# Tuning a Minibinder Against a Prochlorococcus Cupin Protein

The starting design is a 75-residue helical minibinder that lies across strands and loops of its target, a cupin type-2 domain-containing protein from Prochlorococcus.

Starting design: SLSAALAAMRAMAYAFGVGPESVEFMIEQLEETLEEIEDEVADDDDDDDDEDDYNAIAQLRLNIAALRQLLPELQ

Target: MLQKIFSLIAFMAFSLMSYAPSAIAVEDKPPVDVQELFTSTKPIYGESFTYPEGKGEMRLYKVDVQPGGIVPLHFHEAPLTSYIEEGQLTLKTKKGKSTTFREGDSFVLSADTPPHTMANNGKVPAVMWVTVAAAEGVPTLTNVEG

Folding the sequences together gives this model.
């Protein structure tokens, strides 16, 4: 009994010491911190891309893919940048070329990217953010009709 | 459940305009993925990995079954 009470008091005191005022840590961090995460002129499996002609339309998607989930075979007519926040996603082209993107990865897809699927071959949910540099009336993706 | 997976796959096919060729490609791809995971599980003896692996296998099997059931609806 007494030894357990001492252990609880020591744990609380240690926690309070760890809770020391954050003023020192705050002084070491700038009020604004900008980190470039990704820049590229090249889509996956390609050399370059261009933006579509016409009235611009920027789009932002959050894509959640459960384990075993798959986005059907499709292609793009506008360039996009993707960022993997959680899990992993595998891009597989109709010819069988395969690339797996993991947490922290970024990539570009464009009109030059061959028709492909996007699948979660992992064991946990995948979260991907997609920004599309489109034009009005240009779809984000077009499914390959069989 | 299979009925929930089928409803989700049917909704996806309607929303995206998915045809039978795309469904067949997805089935083949998911079956390849399932085989790879099953082979990895056979070589692993970690209880935590086994639970996550088992869940992934079960979900893949449901999705494949749903796509196979959807396929004749598109033909």

The binder's second helix makes most of the contacts, covering the target's nonpolar Ile70, Pro72 and Leu73 and reaching its Lys92, Lys94, Thr117 and Asn121. Helix 1 meets target Pro72 and Leu141, while helix 3 meets target Gly68 and Lys123. Every structure and outcome here is computed rather than measured.

Each variant is made from, and compared with, the best design so far, called the parent sequence.

## Variant 1

Problem: In helix 2, binder Phe25 rests on target Leu73, Lys94 and Thr117, and binder Leu30 on target Ile70. Do Phe25Tyr and Leu30Glu undermine what the parent sequence does well?

Solution: Yes, predicted binding weakens, and no reliable pose emerges. A charge beside nonpolar Ile70 may be costly, as may the added hydroxyl, but their effects cannot be separated.

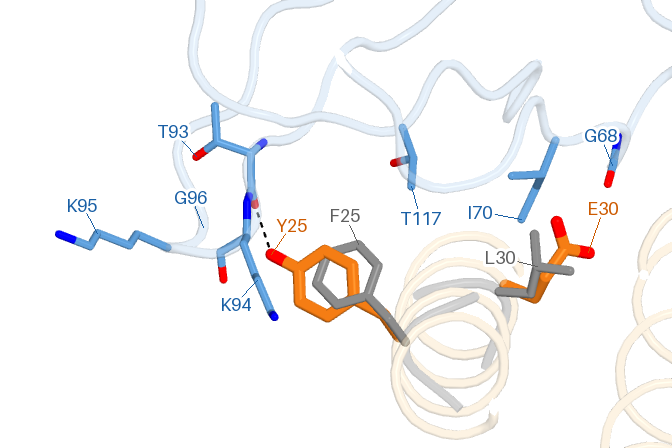
Phe25Tyr and Leu30Glu near target Ile70, Lys94 and Thr117, with old side chains gray, new ones orange and target residues blue. Here and below, any dashes link polar atoms that lie close in one sampled model; the description keeps to bonds found in a majority of the models.

## Variant 2

Problem: Binder Val18, in a loop, touches target Pro72, and binder Leu60, in helix 3, touches target Gly68. Is Val18Met with Leu60Pro affinity-enhancing, affinity-reducing or neutral?

Solution: Affinity-reducing, as modelled. The binder's placement becomes uncertain. Proline lacks the backbone hydrogen a helix needs and may distort helix 3, though methionine could contribute.

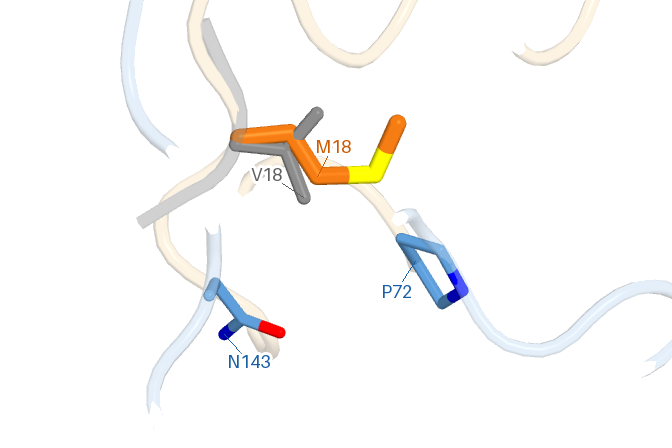
Val18Met beside target Pro72 and Asn143.

## Variant 3

Problem: Binder Leu30 leans on target Ile70, while the binder's loop residue Asp49 has no lasting partner. Would Leu30Ala with Asp49Glu be expected to raise or lower binding?

Solution: Lower it, most likely. No dependable complex is predicted. Alanine is probably too short to cover Ile70, although that change is not tested alone.

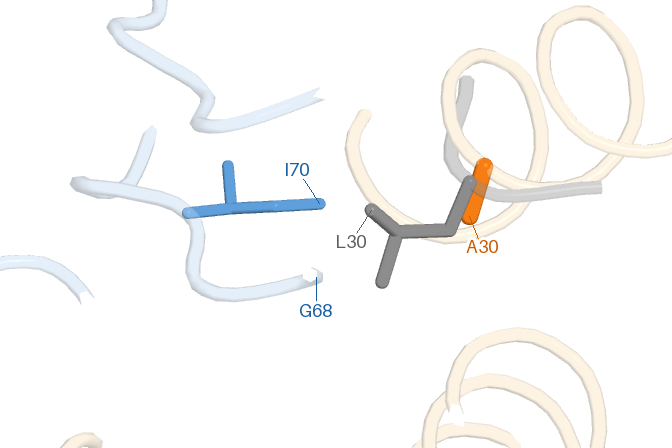
Leu30Ala beside target Gly68 and Ile70.

## Variant 4

Problem: The ring of binder Phe25 spans target Leu73, Lys94 and Thr117. Would you expect Phe25Gly to help the binder engage?

Solution: No, it is predicted to hinder engagement, so the starting design remains the parent sequence. The binder finds no convincing position, plausibly because glycine removes the ring's packing and loosens helix 2.

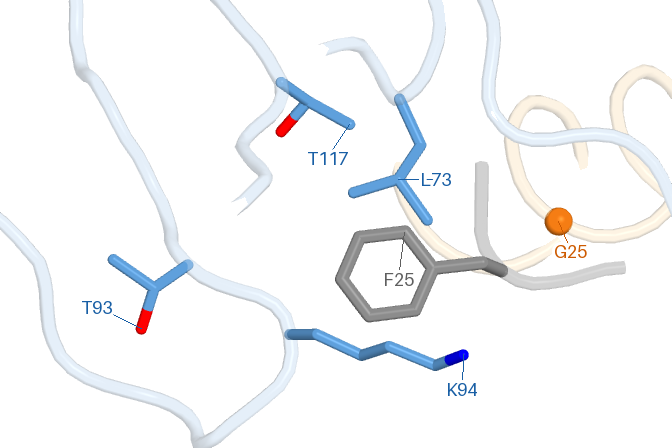
Phe25Gly opposite target Leu73, Lys94 and Thr117.

## Variant 5

Problem: In helix 2, binder Ile37 grazes target Asn121, and binder Glu40 makes no sustained contact. Is binding preserved with Ile37Tyr and Glu40Tyr?

Solution: Preserved and improved, in the prediction, and both changes carry forward. Tyr37 hydrogen-bonds to the backbone of target Asn121 and lies against target Lys123. Elsewhere, binder Ser22 gains a hydrogen bond to the target's Leu73 backbone. Tyr40 finds no regular partner, so the longer reach of Tyr37 is the likelier, though unproven, explanation.

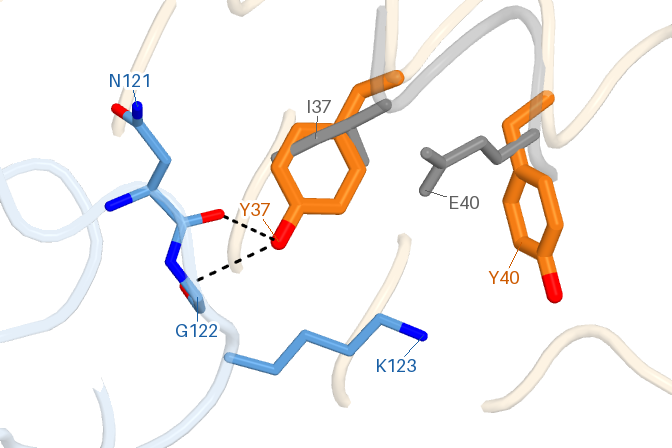
Ile37Tyr and Glu40Tyr with target Asn121, Gly122 and Lys123.

## Variant 6

Problem: Binder Met26, in helix 2, sits against target Ile70 and Pro72. Is the binder improved by Met26Phe?

Solution: It appears not; predicted binding worsens sharply. No trustworthy pose remains. Both residues are nonpolar, which suggests a problem of shape: flexible methionine may fit where a rigid ring cannot.

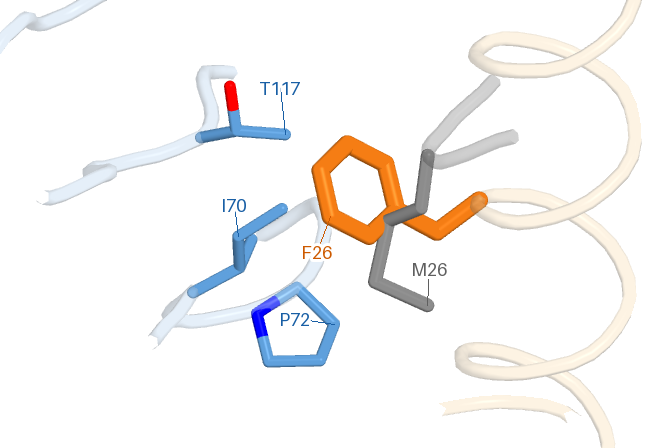
Met26Phe beside target Ile70, Pro72 and Thr117.

## Variant 7

Problem: Binder Phe25 contacts target Leu73, Lys92, Lys94 and Thr117. One turn along, binder Gln29 touches Lys92 and hydrogen-bonds to Thr117. Do Phe25Tyr and Gln29Leu undermine the parent sequence's fit?

Solution: Yes, severely, according to the prediction, which leaves the binder's position unresolved. Leucine cannot make glutamine's hydrogen bond, but the tyrosine may share the blame.

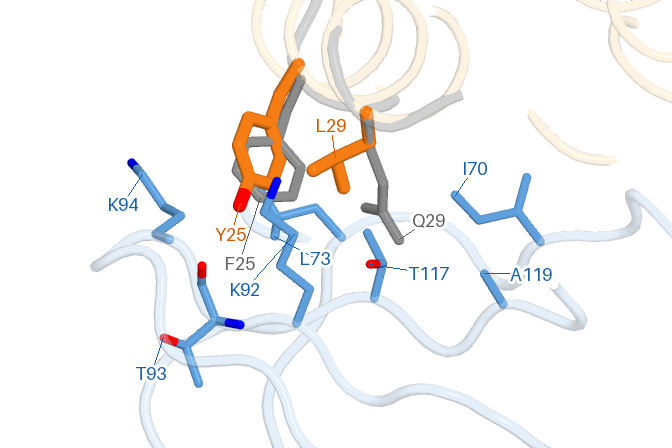
Phe25Tyr and Gln29Leu, laid onto the earlier design's pose, near target Leu73, Lys92, Lys94 and Thr117.

## Variant 8

Problem: Binder Met12, in helix 1, rests on target Pro72. Classify Met12Tyr as affinity-enhancing, affinity-reducing or neutral.

Solution: Strongly affinity-enhancing, as computed, and Tyr12 joins the parent sequence. It still meets Pro72, and aromatic rings often stack well on proline. Nearby, binder Val18 reaches target Asn143, binder Gly19 pairs its backbone with target Val144 instead of Glu145, and binder Pro20 meets target Gly146. Binder Phe16 leaves target Pro72 and Leu141. The gain may reflect both the ring and this rearrangement along the target's tail.

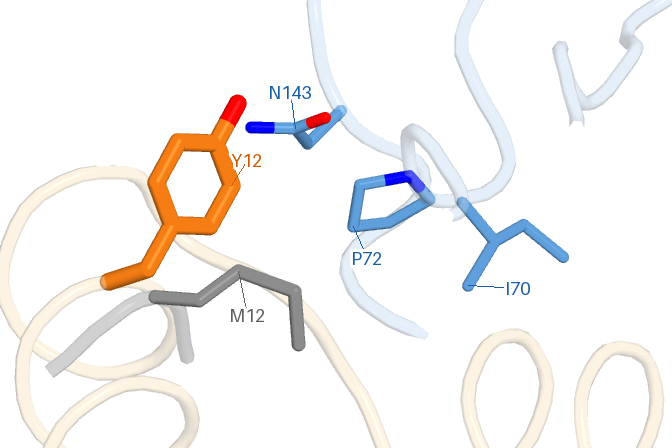
Met12Tyr beside target Ile70, Pro72 and Asn143.

## Variant 9

Problem: Binder Phe25 lies across target Leu73, Lys92, Lys94 and Thr117. Would Phe25Leu be expected to raise or lower binding?

Solution: Lower it, and by a large predicted margin. Leu25 retains only Leu73. Binder Gln29 and Tyr37 pick up contacts, but binder Gly19 loses its backbone bond to target Val144. A smaller nonpolar side chain apparently cannot replace the broad ring.

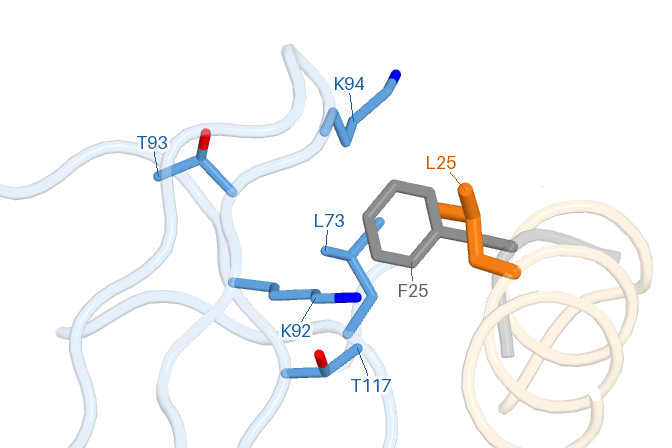
Phe25Leu opposite target Leu73, Lys92, Lys94 and Thr117.

## Variant 10

Problem: Binder Leu30 touches target Ile70, while binder Tyr37 bonds to the target's Asn121 backbone and leans on its Lys123. Would you expect Leu30Phe with Tyr37Trp to help?

Solution: No, they are predicted to hinder engagement greatly. Phe30 still meets Ile70, but Trp37 only brushes target Asn121 and Gly122. Tryptophan may fit this loop poorly, though crowding at position 30 is also possible.

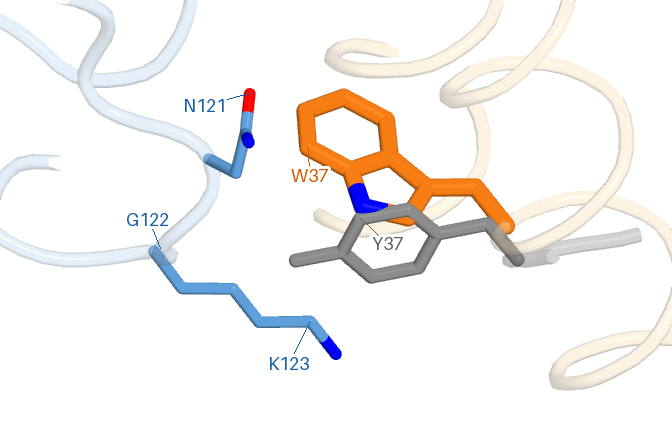
Tyr37Trp beside target Asn121, Gly122 and Lys123.

## Variant 11

Problem: Binder Tyr12 sits against target Pro72. Is binding preserved in the Tyr12Leu variant?

Solution: No, modelled binding is much reduced. Leu12 still touches Pro72, but binder Phe16 returns to target Pro72 and Leu141, and binder residues 18 to 20 lose the tail contacts gained in variant 8. This reversal suggests that tyrosine supports an arrangement that neither leucine nor methionine sustains.

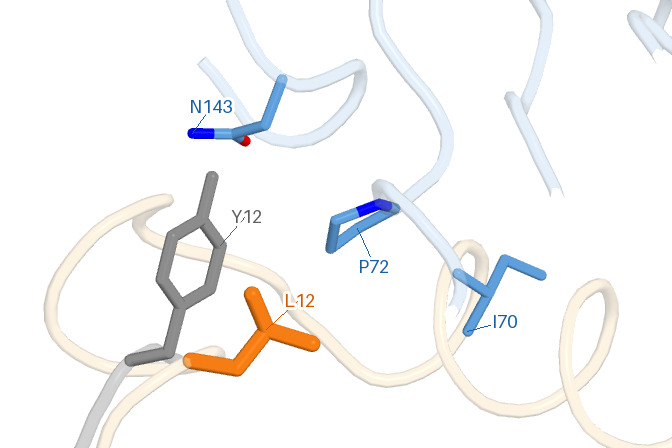
Tyr12Leu beside target Ile70, Pro72 and Asn143.

## Variant 12

Problem: Binder Phe16, in helix 1, hydrogen-bonds through its backbone to target Asn143. Binder Pro20, at the start of helix 2, touches target Gly146. Is the binder improved by Phe16Gln and Pro20Leu?

Solution: It appears not; computed binding falls steeply. Gln16 keeps the backbone bond, while Leu20 only skims target Glu145 and Gly146. Proline's rigidity or phenylalanine's bulk may hold this region in shape, but the contacts alone hardly explain so large a loss.

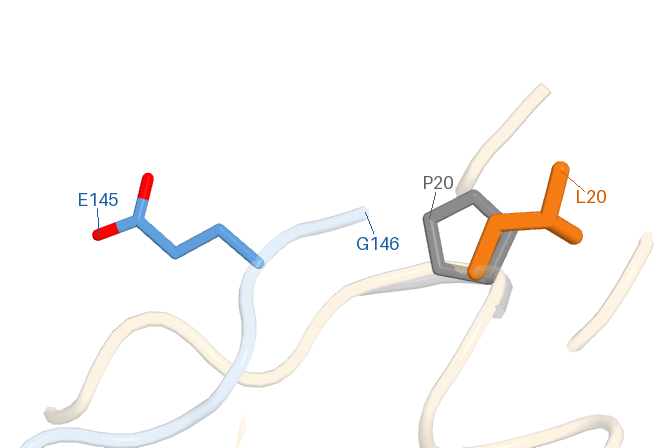
Pro20Leu beside target Glu145 and Gly146.

## Variant 13

Problem: Binder Tyr12 meets target Pro72, and binder Phe25 covers target Leu73, Lys92, Lys94 and Thr117. Do Tyr12Val and Phe25Tyr undermine what the parent sequence does well?

Solution: Yes, the predicted loss is large, with no credible pose. Valine probably cannot stand in for the ring at position 12. Every variant containing Phe25Tyr fares worse, but a second change always accompanies it, so its own cost is unknown.

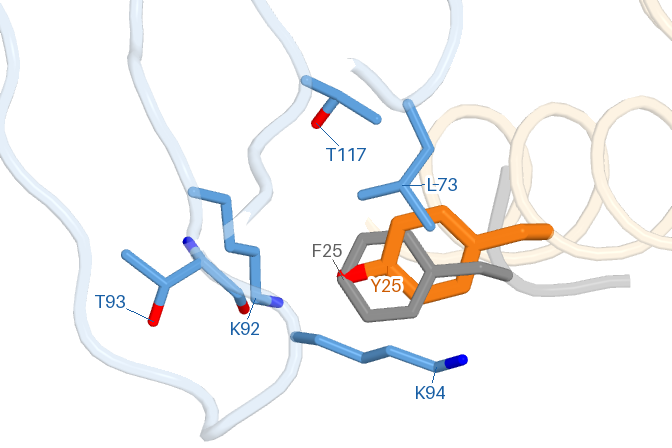
Phe25Tyr opposite target Leu73, Lys92, Lys94 and Thr117.

## Variant 14

Problem: Binder Ser22, in helix 2, touches target Leu73 and hydrogen-bonds to its backbone. Binder Asp53, in helix 3, forms a salt bridge with target Lys123. Classify Ser22Asn with Asp53Thr as affinity-enhancing, affinity-reducing or neutral.

Solution: Affinity-enhancing, by prediction, and both changes are kept. Asn22 retains the Leu73 contacts, touches target Pro72, and hydrogen-bonds to the target backbone at Val144 and, through its own backbone, Gly146. Thr53 hydrogen-bonds to Lys123, which now forms a salt bridge with binder Asp50. Binder Gly19 and Tyr37 gain bonds to the target backbone, while binder Pro20 leaves Gly146. The longer amide may help by bridging two target segments, though neither change is isolated.

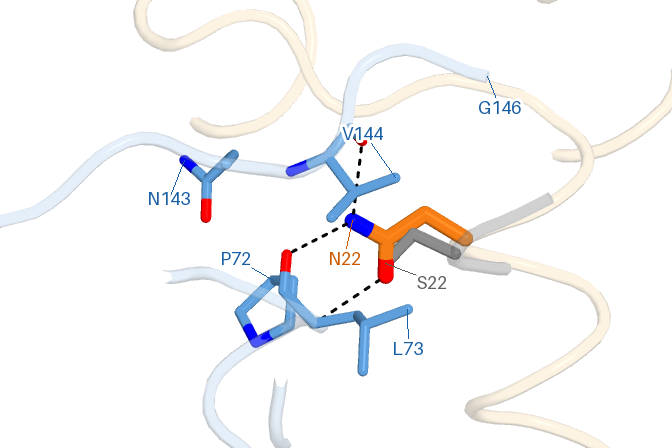
Ser22Asn among target Pro72, Leu73, Val144 and Gly146.

## Variant 15

Problem: Ser1, at the binder's amino terminus, has no persistent target contact. Would Ser1Gly be expected to raise or lower binding?

Solution: Neither; predicted binding is about the same, and the parent sequence stands. Gly1 also lacks a partner, as seems reasonable this far from the interface.

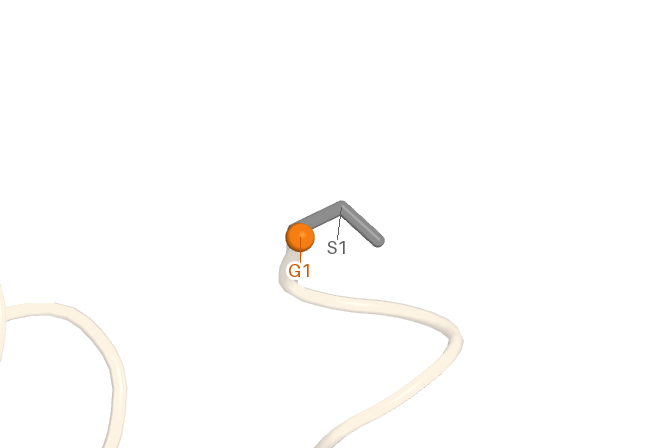
Ser1Gly, with no target residue close enough to be drawn.

## Variant 16

Problem: Binder Tyr37 hydrogen-bonds to the target backbone at Asn121 and Gly122 and rests on target Lys123. Would you expect Tyr37Phe to help the binder engage?

Solution: No, modelled engagement seems unaffected, and Tyr37 stays. Phe37 lies against the same residues without the hydrogen bonds, and binder Ala56 gains contact with Lys123. The ring's fit therefore seems to matter more than its hydroxyl.

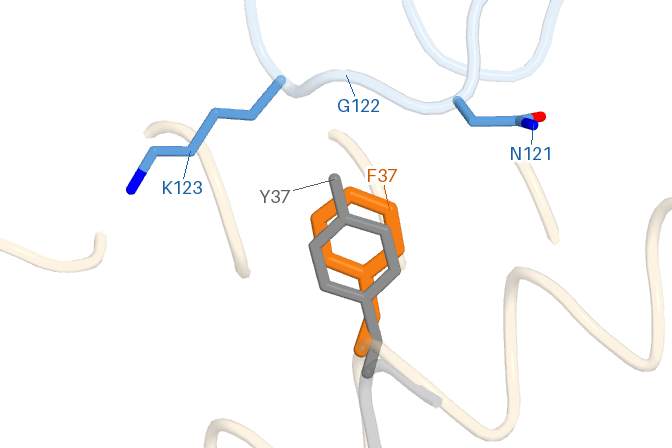
Tyr37Phe beside target Asn121, Gly122 and Lys123.

## What this target wants

The best design is variant 14, which carries Met12Tyr, Ser22Asn, Ile37Tyr, Glu40Tyr and Asp53Thr and is predicted to bind far better than the start.

Final design: SLSAALAAMRAYAYAFGVGPENVEFMIEQLEETLEEYEDYVADDDDDDDDEDTYNAIAQLRLNIAALRQLLPELQ

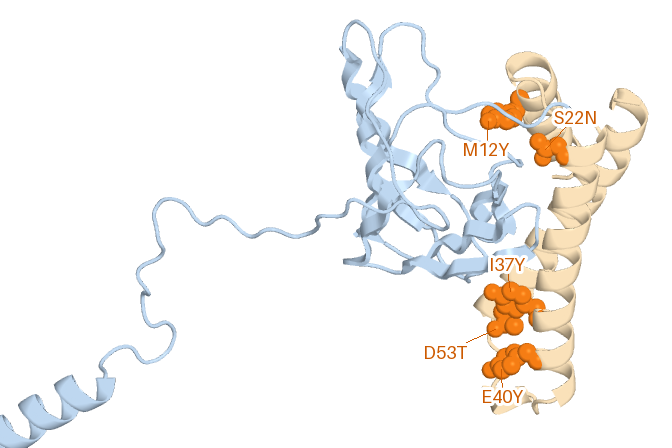
The whole final complex, with the target pale blue, the binder pale orange and side chains that differ from the start as orange spheres.

The predictions favor a closely fitted nonpolar center on the binder's second helix: Phe25 across target Leu73, Lys94 and Thr117, flexible Met26 against target Ile70 and Pro72, and Leu30 on Ile70. Polar contacts border it, including binder Gln29 with target Thr117 and binder Glu32 with target Lys92.

Around that center, they favor tyrosine at binder position 12, which in the final design rests on target Pro72 and hydrogen-bonds to target Asn143, and tyrosine or phenylalanine at position 37, against the target's Asn121 to Lys123 loop. Binder Asn22 and Thr53 are favored as a pair, offering hydrogen bonds to the target's backbone and Lys123.

The predictions argue most directly against shrinking binder Phe25, placing phenylalanine at 26, or using leucine at 12. On the weaker evidence of paired changes, they also discourage proline within helix 3, tyrosine at 25, leucine at 29, tryptophan at 37, a charged, small or aromatic residue at 30, and replacing Phe16 and Pro20 together.